Nanobody designs against ParE

Target, plasmid stabilization system protein ParE from Flavobacteriaceae: MSYNTVASSLANTSYLNNIEYLDLYWSEKEIVRFIKKTEAIISVLKEAPKTFKTWHVDTTIHCIEIEKQITLYYEIQENTVYLLLFFTNHQNPEKLQELLLG

Starting binder, a 121-residue nanobody (VHH): EVQLVESGGGLVQAGGSLRLSCAASGRTFLLYIMGWFRQAPGKERTFVARIYPSGSDTYYADSVKGRFTISRDNAKNTVYLQMNSLKPEDTAIYYCAAEEFLSPGSGPAYWGQGTQVTVSS

Here is the predicted structure of the unmutated complex.
């Protein structure tokens, strides 16, 4: 069964912000690798979104490390995967909770 | 939002080649699966090719496989369609399209104005 994916405004913005960060400090090769990993993860989510672990703070939210520095947070509602945030892992947990839970 | 502008269309003899270009404006090119669609007179718009943001995953309609190649240059915010071994059946208006990569499912969200390709026998 295939799921639809929908990205929040925060997910879109954080995805682009991470690419801008990578562009400033890393090579084009790392940027392409991040993009390719994101493509592969989206493909998995469309087929088997429960594959990745849940977030310990709110177990209705799943997470998967795309790169060692960047984690994707998402949730599942019926037949839809909602992409919530591409978070840079070195930020403190209170910032993450603030962004996801408000 | 993104604005898309196609170029490179024209008149060409059967067996010939053309290269279409699509320049994208805006900051968000890497958010989009880019694609080419075509519309022959009196027909519905049909899929030709698409390319994922990394540039490595490409997909083609059966009618163009082996003849057409889609590519993208993310530094120039441009997508290309190399059309070889053209046939009269390829005559159409060719449209560049952008589909949101993170929210796929409803098809392209943005379209160019189109460029005419005419293949004479």

Numbering runs sequentially along each chain, not by an antibody scheme. All structures and binding outcomes here were computed, and none was measured.

The site was a largely helical face of the target, with strand residues L83 and F86 at one side. The binder's CDR1 began against target Y15, L16, I19 and I35, and its CDR2 against I35, K36 and E39. CDR3 met target T38 and E39 and reached a mostly nonpolar patch formed by A7, N12, Y15, L83 and F86. Each design was made from, and compared with, the best one up to that point, called the parent sequence.

Design 1. The P53Y variant was predicted to associate with the target less readily than the parent sequence. Binder P53, in CDR2, had only grazed target I35 and E39, and the tyrosine variant could not be placed reliably. Proline restricts the backbone, so its value may have lain in shaping the loop.

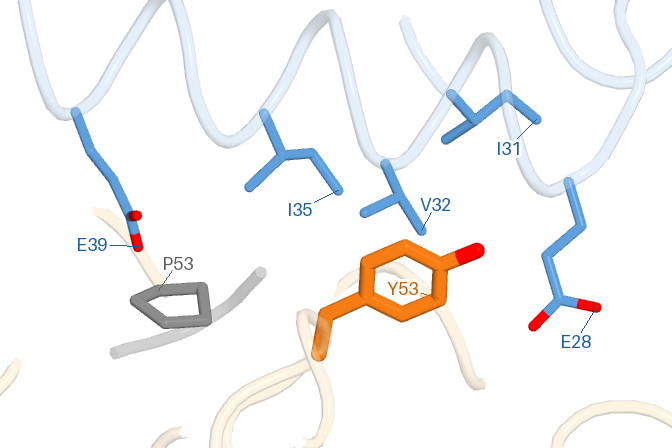
P53Y near target V32, I35 and E39, with the old side chain gray, the new one orange and target residues blue. The close-ups each come from a single predicted structure, whose polar contacts are dashed; a bond that most other predictions lack is treated as absent in the text.

Design 2. L30I, L31I and L102F together looked like a step backward in the prediction. In CDR1, L30 had packed on target I19 and I35, and L31 on Y15 and L16, while L102 in CDR3 had occupied the patch around Y15, L83 and F86. No dependable binding arrangement emerged. All the replacements were hydrophobic, which suggested that shape mattered at one or more of these positions.

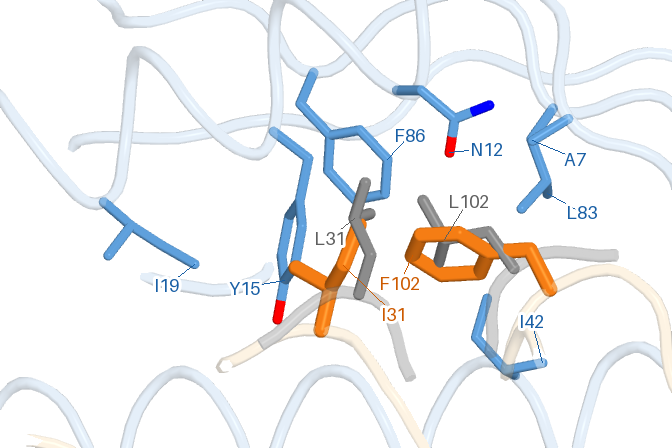
L102F and L31I with target Y15, I19, L83 and F86.

Design 3. With S54N, predicted binding became far worse. Binder S54, in CDR2, had rested against target I35 and K36 and hydrogen-bonded to E39 through both backbone and side chain. The variant's placement was uncertain. Asparagine may have failed to reproduce the hydroxyl's geometry while offering little nonpolar surface in exchange.

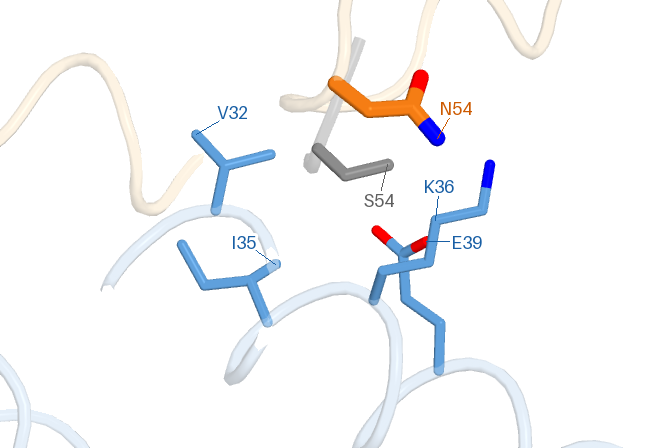
S54N beside target I35, K36 and E39.

Design 4. The Y52F variant performed about on par with the parent sequence in the model and was not kept. Both rings at this CDR2 position lay against target E39, although binder S54 lost its contact with K36. The tyrosine hydroxyl apparently contributed little.

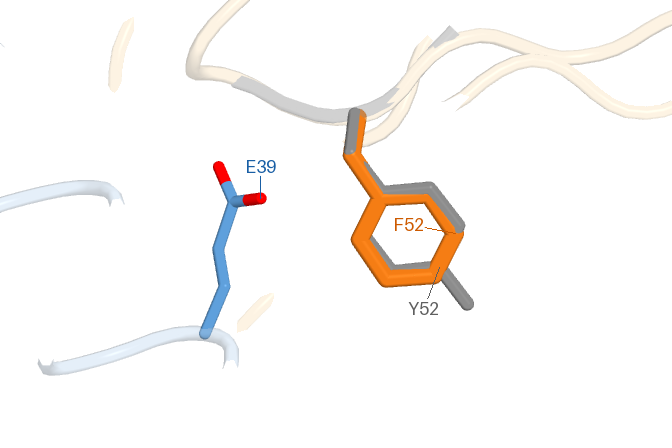
Y52F next to target E39.

Design 5. Relative to the parent sequence, R27K, S56T and L102I made the predicted interaction far weaker. R27 in CDR1 had only brushed target L16, and S56 in CDR2 had been just as marginal at K36 and E39. The model gave no trustworthy complex. L102 was the most engaged of the three, so moving its branch point may have spoiled the fit against target Y15, L83 and F86, but that edit was not tested alone.

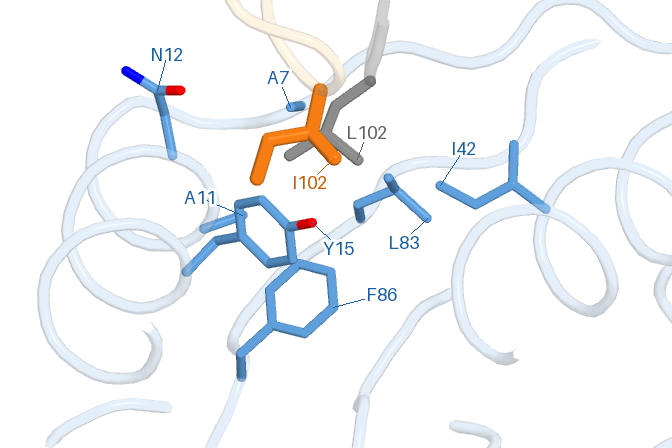
L102I among target A7, N12, Y15, L83 and F86.

Design 6. With F101R, the binder was predicted to hold the target far less firmly. The CDR3 phenylalanine had lain against target T38 and E39, and the arginine variant found no convincing position. A positive charge near E39 might seem attractive, but a flexible, strongly hydrated side chain was probably a poor substitute for a flat nonpolar ring.

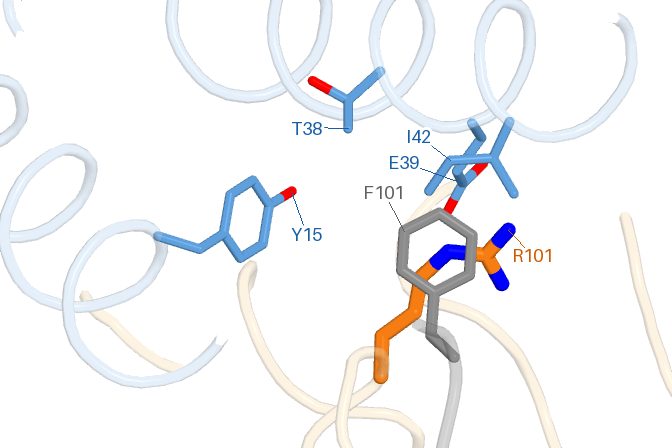
F101R near target Y15, T38, E39 and I42.

Design 7. The variant carrying L31A, S54T and D57V was expected to associate less readily than the parent sequence. The edits shortened the side chain touching target Y15 and L16, added a methyl group beside the hydroxyl that bonded to E39, and removed a CDR2 negative charge close to E39. The resulting complex was poorly defined. Any relief of charge repulsion seemed to be outweighed by the other changes.

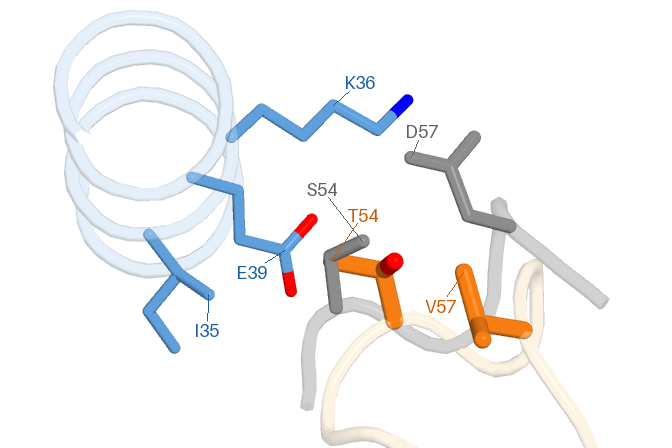
S54T and D57V with target I35, K36 and E39.

Design 8. S54V looked like a setback for predicted binding. Valine removed the hydroxyl that had bonded to target E39, and the model could not settle on a placement. Its short, branched side chain may have gained too little packing on I35 and K36 to cover that loss.

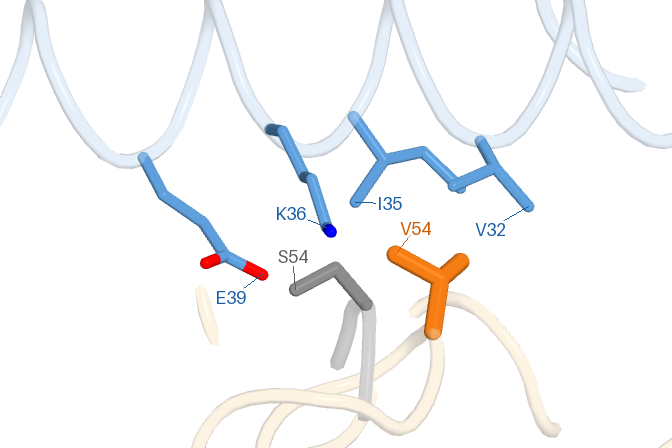
S54V beside target V32, I35, K36 and E39.

Design 9. With L31R, Y52T and S54F, predicted binding improved, and this design became the parent sequence. The binder shifted on the target. R31 packed on target I19 and I35, where leucine had met Y15 and L16. T52 kept the packing on E39 and added a hydrogen bond to it. F54 spread across V32, I35, K36 and E39 and retained the backbone bond to E39. Elsewhere, binder G55 gained a backbone bond to E39, P53 settled on I35, and L30 traded I19 for V32. Binder T28 left L16, and D57 no longer sat near the like charge of E39. The set plausibly divided the work between a ring covering the helix and small polar groups holding the carboxylate, though no single edit could be credited.

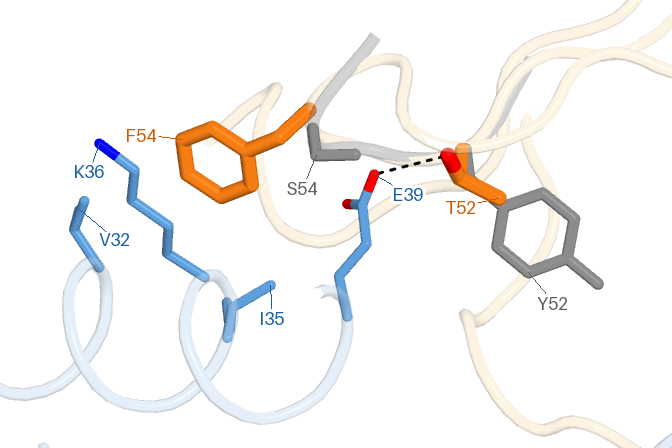
S54F and Y52T with target V32, I35, K36 and E39, the old binder laid onto the new pose.

Design 10. The I33T variant performed better than the parent sequence in the model and replaced it. Neither side chain at this CDR1 position made steady contact with the target, and the contacts of binder F101 with target Y15 and binder P104 with target N12 were lost. The contacts did not explain the gain, which may have come from within the binder.

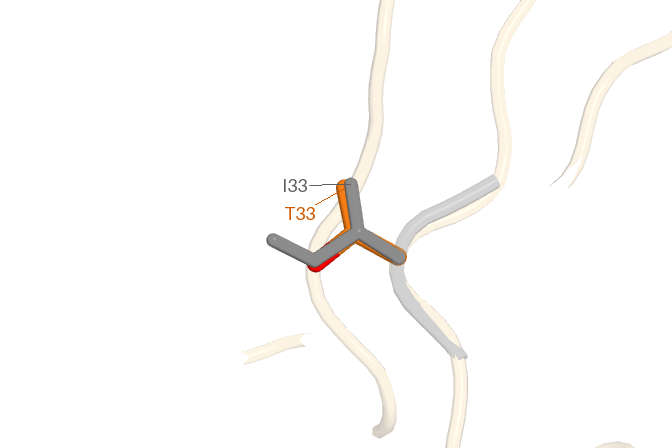
I33T, with no target residue close enough to be drawn.

Design 11. Relative to the parent sequence, P53A, F54L and S56G made the modelled interaction far weaker. P53 had packed on target I35, F54 had covered the helix from V32 to E39, and S56 had been bonding to E39 through backbone and side chain. No reliable complex was obtained. Losing a ring, a hydroxyl and backbone rigidity at once probably undid the fit of CDR2.

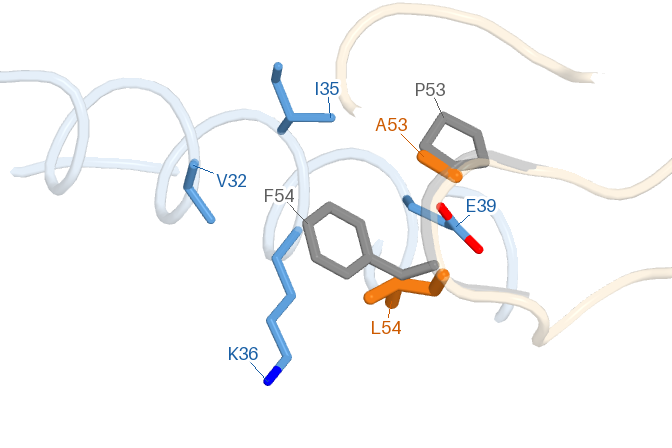
F54L and P53A with target V32, I35, K36 and E39, the variant laid onto the earlier design's pose.

Design 12. With T52F, the binder was predicted to hold the target less firmly. Phenylalanine still packed on target E39 but could not hydrogen-bond to it. Binder Y59 also lost its bond to K46, and R27 moved its salt bridge from E28 to D23. New contacts from binder S56 to S43 and F101 to Y15 did not compensate. As exchanging tyrosine for phenylalanine had made little difference earlier, the useful feature appeared to be a hydroxyl on a short side chain, positioned to reach E39.

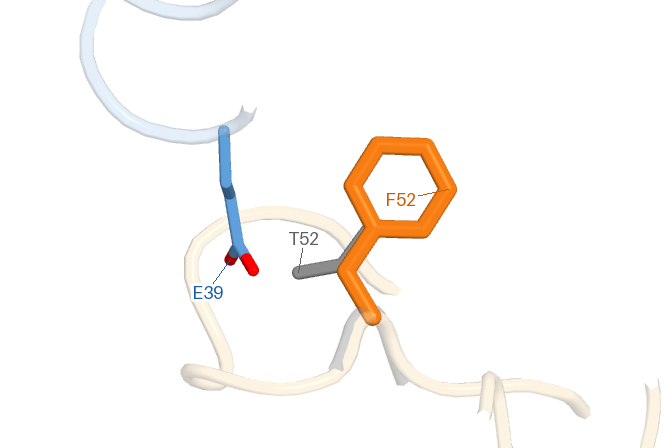
T52F next to target E39.

Design 13. The variant with R31I, T52Y and F101I was predicted to associate far less readily than the parent sequence. R31 had been only lightly touching target L16 and I35, whereas T52 had bonded to E39 and F101 had packed on T38, E39 and I42. Its position on the target was unresolved. The losses at 52 and 101 were likely contributors, given the single edits already tried there.

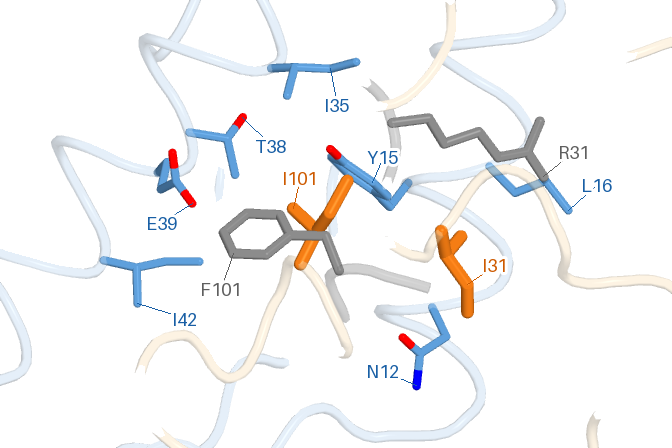
F101I and R31I with target L16, I35, T38, E39 and I42.

Design 14. P53K looked like a large step backward in the prediction. Proline had packed on target I35, and the lysine variant could not be docked with confidence. The edit put a long, charged side chain by a nonpolar contact and freed the backbone, costs that nearby E39 apparently could not offset.

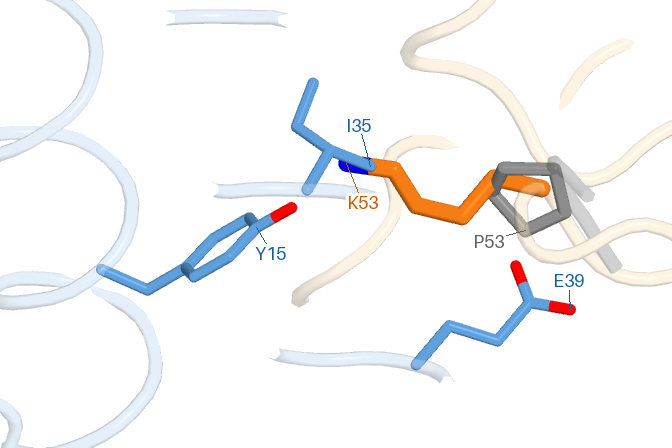
P53K with target Y15, I35 and E39, the variant laid onto the earlier design's pose.

Design 15. For P53F, computed binding was far worse. Phenylalanine offered a nonpolar partner for target I35, as proline had, yet no well-defined complex resulted. The ring may have been too bulky, or the loop may have needed proline's constraint.

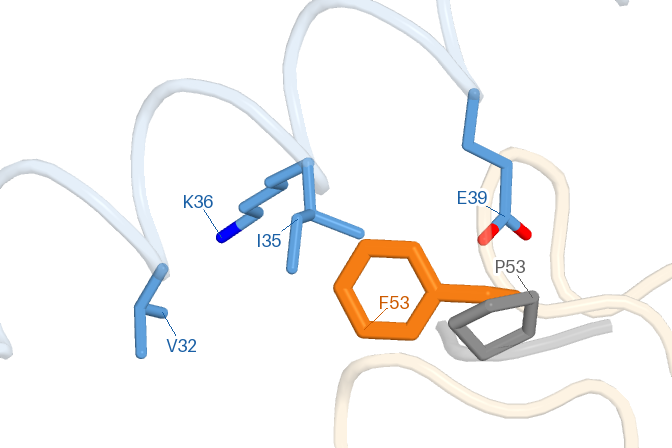
P53F with target V32, I35, K36 and E39, the variant laid onto the earlier design's pose.

Design 16. The P53L variant performed far worse than the parent sequence in the model. Leucine would ordinarily suit a neighbor like target I35, but the placement was again unreliable. With aromatic, charged and aliphatic replacements all losing ground, proline's compact shape and fixed backbone seemed the best explanation.

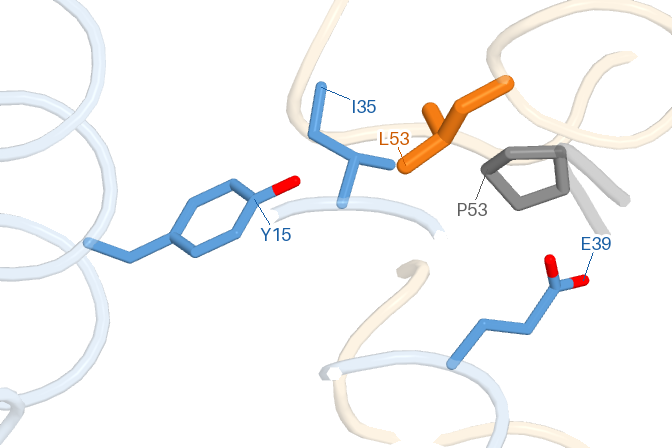
P53L near target Y15, I35 and E39.

Design 17. Relative to the parent sequence, S103G made the predicted interaction stronger, and it was carried forward. This CDR3 serine had bonded to the backbone of target A7 in the starting design but by now had no steady contact. Glycine formed a backbone hydrogen bond to target N12. Binder L102 gained packing on I42, T28 gained a bond to E28, and R27 switched its salt bridge from E28 to D23. Glycine's conformational freedom probably let the loop sit closer to the target.

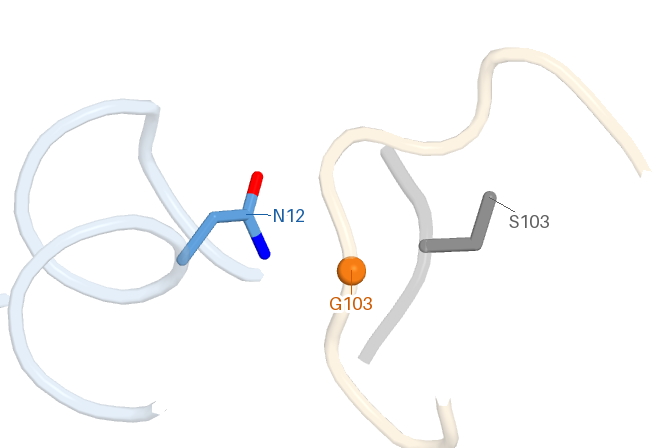
S103G next to target N12.

Design 18. With L30N, T52H and E100W, the binder was expected to hold the target far less firmly. L30 had packed on target V32, T52 had bonded to E39, and E100 in CDR3 had rested on L16. The model found no credible arrangement. A polar group at a nonpolar contact, the loss of the threonine hydroxyl and the bulk of tryptophan could each have contributed.

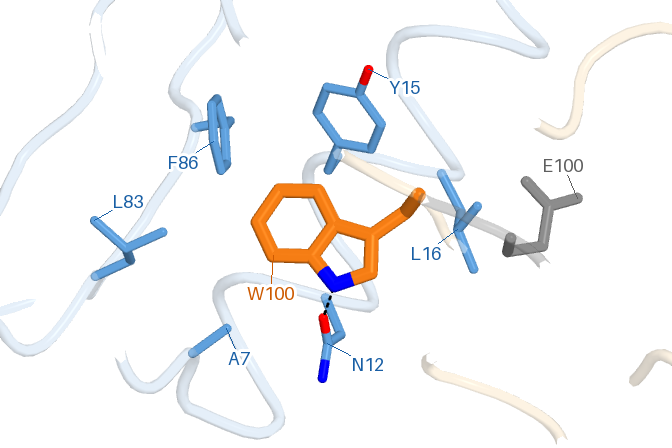
E100W near target N12, Y15, L16 and F86.

Design 19. The F54G variant was predicted to associate far less readily than the parent sequence. Glycine kept the backbone bond to target E39 but gave up the packing on I35, K36 and E39. Binder P53 also lost I35, E100 lost L16 and T28 lost its bond to E28, while F101 regained Y15. This single edit indicated that the ring mattered and that the backbone bond could not make up for its absence.

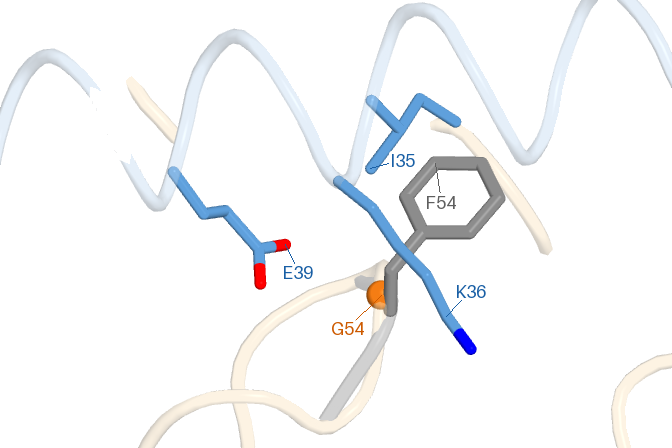
F54G with target I35, K36 and E39, the old binder laid onto the new pose.

The best design overall was design 17, carrying L31R, I33T, Y52T, S54F and S103G. It was predicted to bind far better than the starting design, with a confidently modelled interface.

Final sequence: EVQLVESGGGLVQAGGSLRLSCAASGRTFLRYTMGWFRQAPGKERTFVARITPFGSDTYYADSVKGRFTISRDNAKNTVYLQMNSLKPEDTAIYYCAAEEFLGPGSGPAYWGQGTQVTVSS

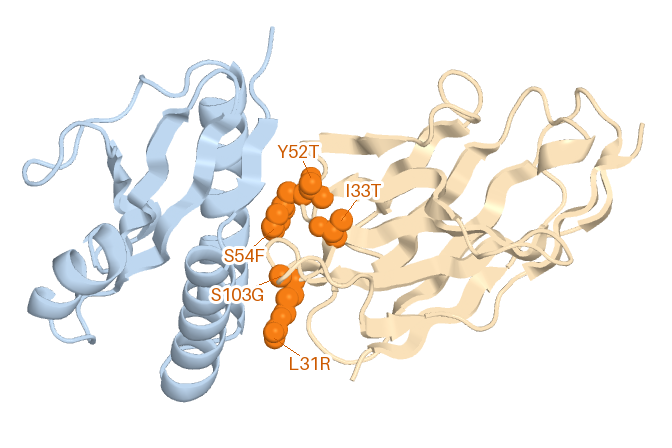
The whole final complex, with the target pale blue, the binder pale orange and side chains that differ from the start as orange spheres.

The predictions favored a binder whose CDR2 surrounded target E39 with hydrogen bonds, from the short hydroxyl side chains of T52 and S56 and the backbone of residues 54 to 56. They also favored proline at 53, against target I35, and a broad aromatic ring at 54, over I35 and K36. In CDR3, the preferred side chains were phenylalanine at 101, on target E39 and I42, and leucine at 102, on Y15, I42 and F86, although 102 was only varied alongside other edits. Glycine was favored at 103, where it and L102 made backbone bonds to target N12. Threonine was preferred at 33 without touching the target.

Around this core, binder L30 packed on target V32, R31 on I19 and I35, and E100 on L16. Polar contacts ran from binder R27 to target D23, T28 to E28, and D57 and Y59 to K46. None of these was tested individually.

The predictions argued against replacing P53, returning a ring to 52, stripping the ring from 54 or putting arginine at 101. Neither adding positive charge near target E39 nor swapping one hydrophobic residue for another was a dependable route to better predicted binding.